# Nanobody design against a copper-binding protein from Hydrogenophaga

Target: MNRCPTPGQRLRRITLAALALASVTLWPAAQAQTLHRMFPGKALRGTLVVLQPPVITMDGVQNRLAPGSRIRATNNLMVLSGTVVGQELTVNYVLTPDGQVHDVWILTDIEAAEKRPRAADLSN

Starting nanobody, numbered sequentially along the chain: QVQLVESGGGSVQAGGSLRLSCAASGRTISTYRMAWFRQAPGKERENVAVIFSKGGGTYYAESVKGRFTISRDNAKNTVYLQMNSLKPEDTAVYYCAAVGGTYGGAGPYNPYAYWGQGTQVTVSS

The two are predicted to dock like this:
């Protein structure tokens, strides 16, 4: 029970690790590890593929990114659609009134675990 | 304000089961995303399970899939974590948390606004 590591070694490790985590990694780690965004209730689930911007598929159905559309990465920063051409992205998204894709969020694994309807589910 | 109080922690032999409870007060939690986290000595706090608002389903960390089950009872304003087939590596302080995230856009990254004080779970071999 009293066979702990030397006090100096334990204290130095704890102190250094705490300072390093607090000062250096808080911004990027906090953004990446703990972001749990709330999405509009009307947002749909889909699999997005950007073909040639603004042309896309959503769940294999051709559509377009609307003028002024925004794609946000898992860290909630904007992504240029041209940088993700050809990738299959699991997203939540909102349509314009005329049916084009406007708001798009690329999901983390935790966010993707939330059940949401896909566009095809609404036709039923 | 939402206040979260965990209970049900304790000591158990490997292979045993425990059920943790997280009683919420102050506001109803039916519209909140709720989660369990744990922190073992010398390790970073990790997400264990998430339960989304009504109809949204659940998420589990790979290390606990098939053994742990998160559930909620909105009538009792309570979230549960059923832990089966416990292993010594499950030894940790378990925390209940409620999400207050960024709605639909850019904002501060503060995903869990409310935390309990934690409950100790010890699994001996």
């Amino acid at each position: 029970m009293n066979r702990c590591p030397t006090p100096g070694q334990r204290l130095r490790r704890i102190t250094l690790a705490a300072l390093a985590l607090a000062s250096v990694t808080l911004w990027p780690a906090a953004q990446a590890q703990t972001l749990h965004r709330m999405f509009p209730g009307k947002a749909l689930r889909g699999t997005l593929v950007v073909l040639q911007p603004p042309v896309i598929t959503m769940d294999g159905v051709q559509n377009r990114l609307a003028p002024g559309s925004r794609i946000r990465a898992t860290n909630n920063l904007m992504v240029l659609s041209g940088t993700v051409v050809g990738q299959e992205l699991t997203v939540n998204y909102v349509l314009t009134p005329d049916g084009q894709v406007h708001d798009v969020w690329i999901l983390t694994d935790i966010e993707a675990a939330e059940k949401r309807p896909r566009a095809a589910d609404l036709s039923n | 304000q939402v206040q979260l109080v965990e209970s049900g922690g304790g000591s158990v032999q490997a292979g045993g089961s425990l059920r943790l409870s997280c009683a919420a007060s102050g506001r109803t939690i039916s519209t909140y995303r709720m989660a369990w986290f744990r922190q073992a000595p010398g390790k970073e706090r990790e997400n264990v399970a998430v339960i989304f608002s009504k109809g949204g389903g659940t998420y589990y960390a790979e290390s606990v899939k098939g053994r742990f089950t998160i559930s909620r009872d909105n009538a009792k304003n309570t979230v549960y974590l059923q832990m089966n087939s416990l292993k010594p590596e499950d030894t940790a302080v378990y925390y209940c948390a409620a999400v207050g995230g960024t709605y639909g856009g850019a904002g501060p990254y503060n995903p869990y606004a409310y935390w309990g004080q934690g409950t100790q779970v010890t699994v001996s071999s």

All structures here are modeled, so every effect on binding is a prediction rather than a measurement.

## Trial 1

Q: The binder's K54, in CDR2, has no stable target contact. How is predicted binding affected by K54G?

A: It isn't, really. The pose shifts, but glycine makes no stable contact either, suggesting the lysine contributes little. The starting design remains the running best.

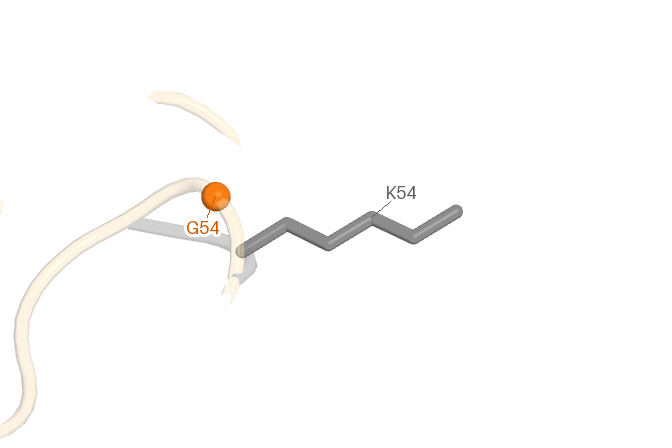
K54G, with no target residue near enough to draw; close-ups show old side chains gray, new ones orange and target residues blue. Here and below, any dashes link polar atoms that lie close in one sampled model; the text counts only contacts that most of the models share.

## Trial 2

Q: In CDR1, R33 hydrogen-bonds to target H36 and R37's backbone. In CDR2, F52 lies against target I110, A113 and E114, and G55 grazes K115. Would R33I, F52Q and G55D make the binder better?

A: Probably not; it looks far worse, with no reliable pose. Losing arginine's hydrogen bonds or phenylalanine's nonpolar surface could be responsible, but the mutations cannot be separated.

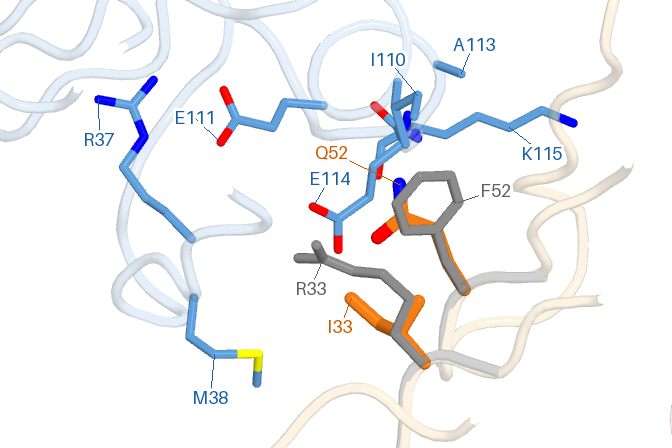
F52Q and R33I, with target R37, M38, I110, A113 and E114.

## Trial 3

Q: CDR2's Y59 rests on target D109, I110 and A113, while CDR3's G100 and N110 make no lasting contact. Rate Y59W, G100D and N110H: are they predicted to help, hurt or be neutral?

A: They help, and all three enter the running best. W59 covers target I110 and A113, D100 brushes M38, and H110 packs against H36 and hydrogen-bonds to it through the backbone. Framework F37 also meets target T34. The new hold on H36 is a plausible cause, though no mutation is isolated.

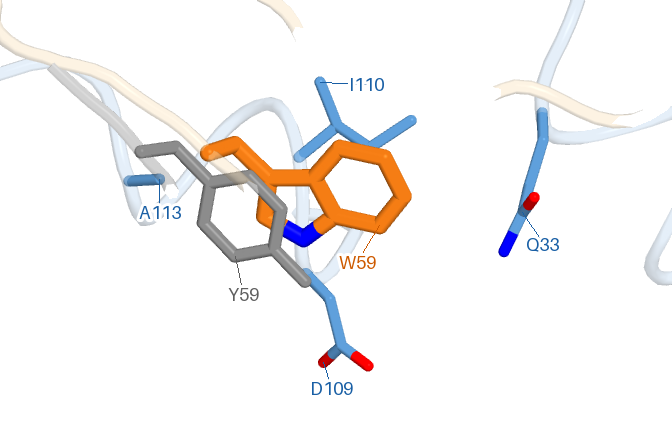
Y59W, with target Q33, D109, I110 and A113.

## Trial 4

Q: CDR2's G57 only skims target K115. How does predicted affinity change with G57W?

A: It falls sharply. Tryptophan lies against target E114 and K115, but backbone hydrogen bonds disappear from binder G56 to K115, G107 to N76 and H110 to H36. The bulky ring may displace the binder.

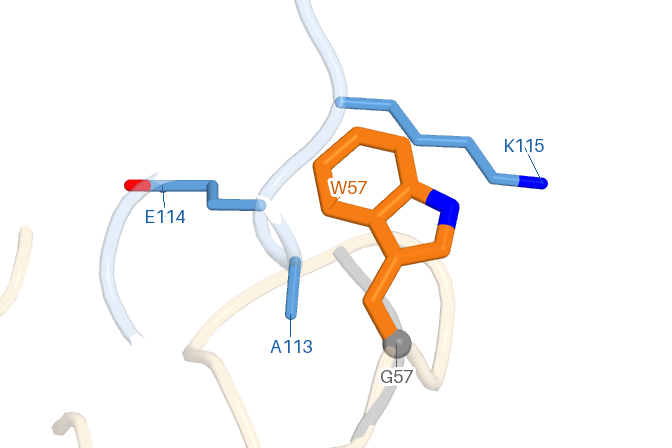
G57W, with target A113, E114 and K115.

## Trial 5

Q: CDR3's G105 lightly touches target M38. How is predicted binding affected by G105S?

A: Hardly at all. Serine finds no stable partner. Binder W59 gains packing and a hydrogen bond with target D109, while G107 loses its bond to N76, perhaps an even trade. The running best keeps G105.

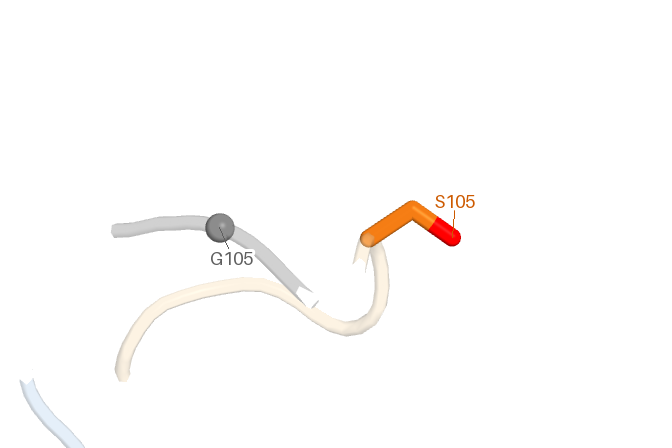
G105S, with no target residue near enough to draw.

## Trial 6

Q: CDR3's Y103 sits against target M38, F39 and P40. Would Y103F make the binder better?

A: Probably, yes, and it joins the running best. Without the hydroxyl, the ring has no stable target contact, so local contacts don't explain the gain. The benefit may be indirect: binder W59 now packs and hydrogen-bonds with target D109, and Y109 packs against N76.

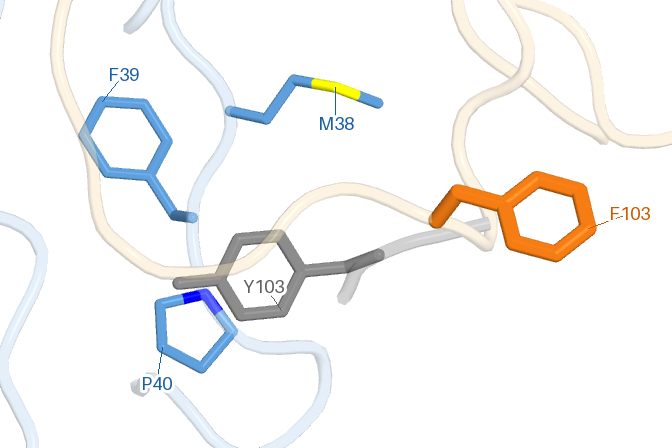
Y103F, with target M38, F39 and P40.

## Trial 7

Q: In CDR3, V99 presses on target H36, D100 grazes M38, and G107's backbone hydrogen-bonds to N76. Rate V99S, D100Y and G107S: are they predicted to help, hurt or be neutral?

A: They hurt badly. The pose moves, S99 only brushes target M38, and Y100 and S107 lack stable contacts. Binder H110 gains target M38, but W59 lets go of D109 and Y109 loses its bond to T74. Valine's packing or glycine's flexibility may matter, though neither is tested alone.

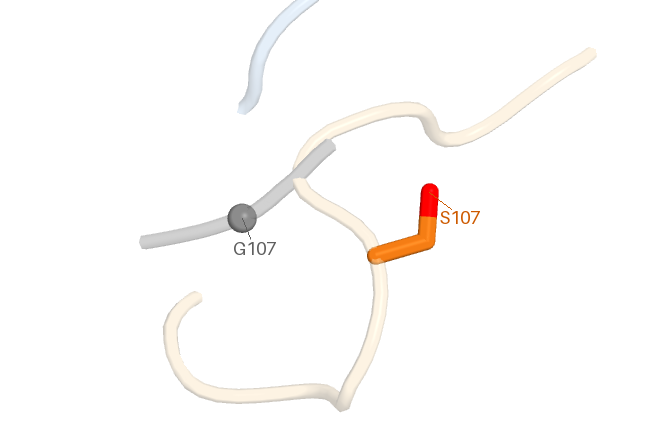
G107S, with no target residue near enough to draw.

## Trial 8

Q: In the running best, G57 skims target A113 and K115. How does predicted affinity change with G57S?

A: It falls. Serine hydrogen-bonds to the backbone of target A113 and K115, but binder G56 loses its backbone bond to K115. Tryptophan costs that bond too, so this stretch may need glycine's small size or backbone freedom.

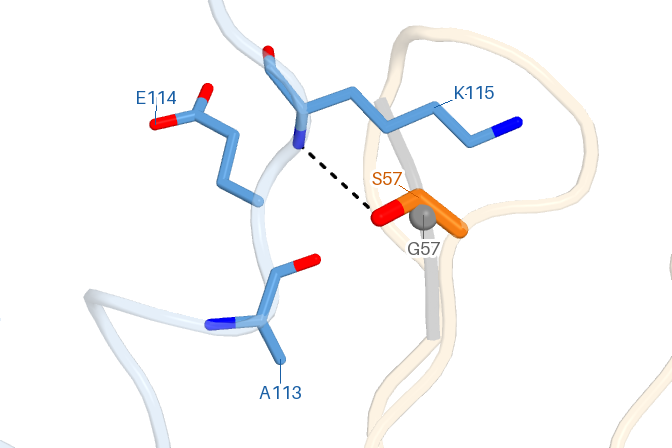
G57S, with target A113, E114 and K115.

## Trial 9

Q: The binder's H110 packs against target H36 and hydrogen-bonds to it through the backbone. How is predicted binding affected by H110Q?

A: Very negatively. Glutamine keeps the backbone pairing with H36 but packs against target M38 instead. Hydrogen bonds vanish from binder G56 to K115, Y109 to E111 and P111 to H36. Histidine's ring may seat CDR3 better than a flexible amide does.

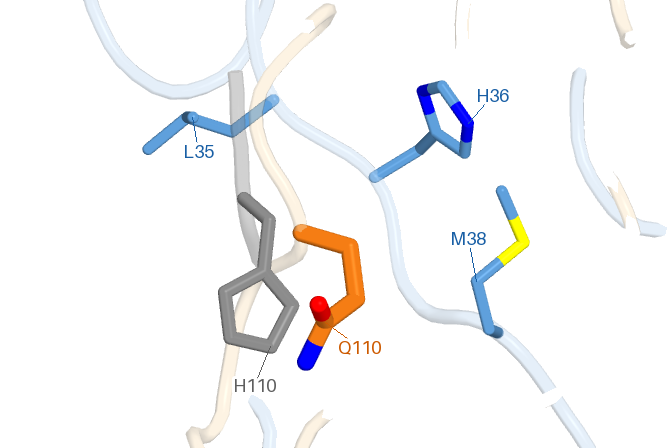
H110Q, with target L35, H36 and M38.

## Trial 10

Q: CDR3's P111 rests on target L35, and its backbone hydrogen-bonds to H36. Would P111E make the binder better?

A: Probably not; it looks much worse, and no dependable pose emerges. Glutamate likely removes proline's rigidity while placing a charge against a nonpolar leucine.

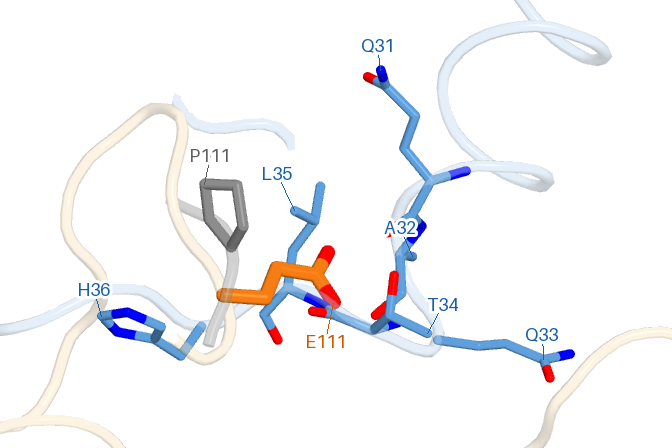
P111E, with target Q33, T34, L35 and H36.

## Trial 11

Q: Binder F52 covers target I110, A113 and E114, G56 pairs with K115's backbone, and CDR3's G104 grazes P40. Rate F52R, G56K and G104W: are they predicted to help, hurt or be neutral?

A: They hurt severely, leaving no trustworthy pose. Positive charges near target K115 or bulk replacing glycine could be at fault. Trial 2 also replaces F52, but neither trial isolates it.

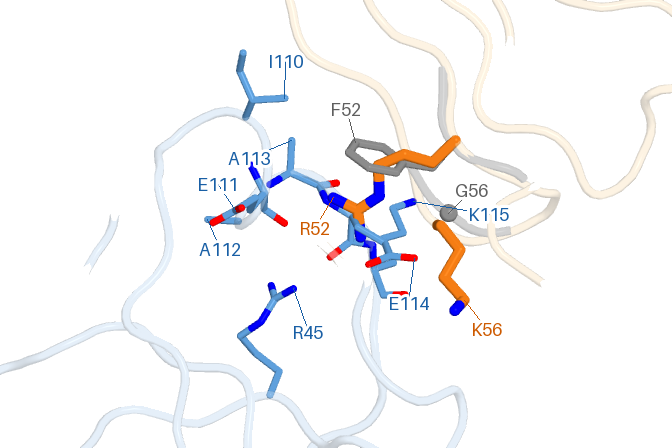
F52R and G56K, with target I110, A113, E114 and K115.

## Trial 12

Q: Binder G55 brushes target K115 and G104 brushes P40. W59 lies across target D109, I110 and A113, hydrogen-bonding to D109. How does predicted affinity change with G55L, W59N and G104A?

A: It drops steeply, and the binder cannot be placed reliably. Asparagine offers far less nonpolar surface than tryptophan, though either lost glycine could also matter.

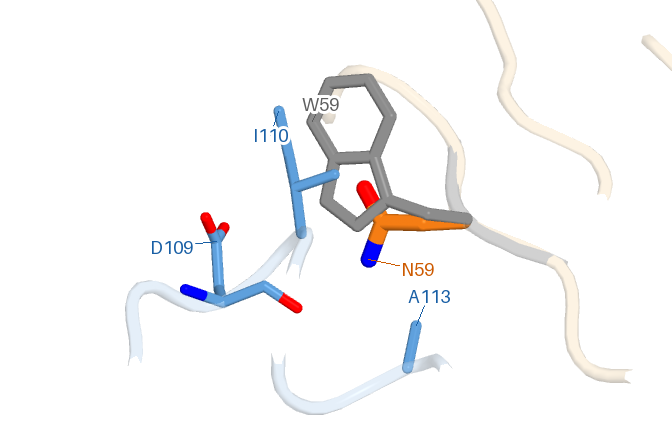
W59N, with target D109, I110 and A113.

## Trial 13

Q: CDR2's V50 just reaches target I110. How is predicted binding affected by V50F?

A: Very negatively, with no credible pose. Binder F52 and W59 already lie against I110, so there is probably no room for another ring.

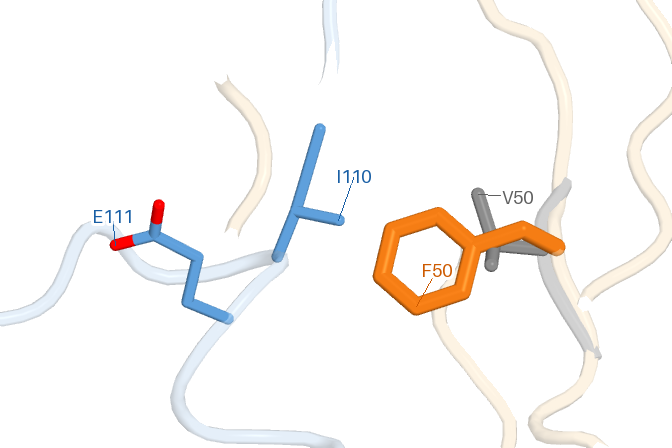
V50F, with target I110 and E111.

## Trial 14

Q: Binder G57 skims target A113 and K115, and G107 hydrogen-bonds to N76. CDR3's Y109 nestles among target L35, H36, R37, N75 and N76, hydrogen-bonding to E111 and T74's backbone. Would G57R, G107Y and Y109E make the binder better?

A: Probably not; it looks far worse and yields no reliable pose. Glutamate would give up the ring's packing and might repel target E111. However, other replacements of G57 hurt on their own, so the blame may be shared.

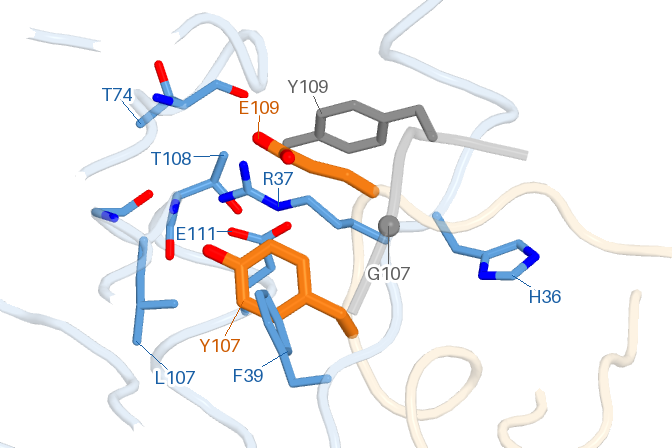
Y109E and G107Y, with target H36, R37, F39, T74 and E111.

## Trial 15

Q: CDR3's P108 lightly touches target H36, R37 and N76. Rate P108T: is it predicted to help, hurt or be neutral?

A: It helps, and becomes part of the running best. Threonine makes similarly light contact, adding target M38. Binder G105 and A106 now pair backbones with target F39 and M38, respectively, and R33 packs against M38. Removing proline's constraint may permit this pairing. That apparently outweighs losing binder H110's packing on H36 and the hydrogen bonds from W59 to D109 and Y109 to E111.

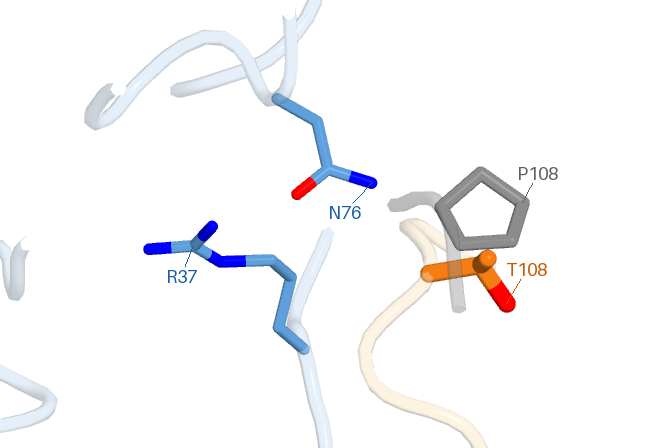
P108T, with target R37 and N76.

## What this target wants

The best design carries Y59W, G100D, Y103F, P108T and N110H. It is predicted to bind far better than the start, with a confidently modeled interface.

Final sequence: QVQLVESGGGSVQAGGSLRLSCAASGRTISTYRMAWFRQAPGKERENVAVIFSKGGGTWYAESVKGRFTISRDNAKNTVYLQMNSLKPEDTAVYYCAAVDGTFGGAGTYHPYAYWGQGTQVTVSS

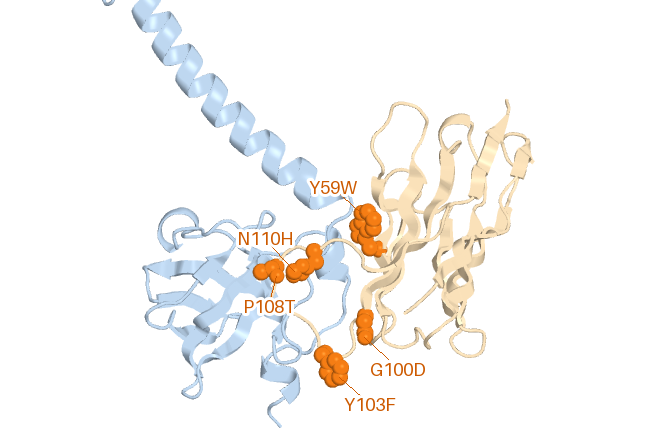
The final complex, with the target pale blue, the binder pale orange and mutated side chains as orange spheres.

Along the target's H36–F39 loop, the predictions favor backbone pairing with binder G105, A106, G107 and H110, with threonine preferred to proline at 108 and histidine to glutamine at 110. They favor keeping aromatic Y109 between target L35–R37 and T74–N76, and rigid, nonpolar P111 against L35. Binder R33, V99 and Y112 support this region, while framework F37, R45 and W115 rest on target T34. At binder position 103, phenylalanine is preferred to tyrosine.

On the target's helix around I110 and A113, the predictions favor nonpolar cover from a small V50 and aromatic F52 and W59, with glycine at 57 beside target K115. The evidence for R33, F52, W59, V99, G107 and Y109 rests on contacts and combined mutations, so it is less certain.

The predictions argue against bulk at binder position 50, a side chain at 57, glutamate at 111, and new contacts gained at the expense of backbone hydrogen bonds.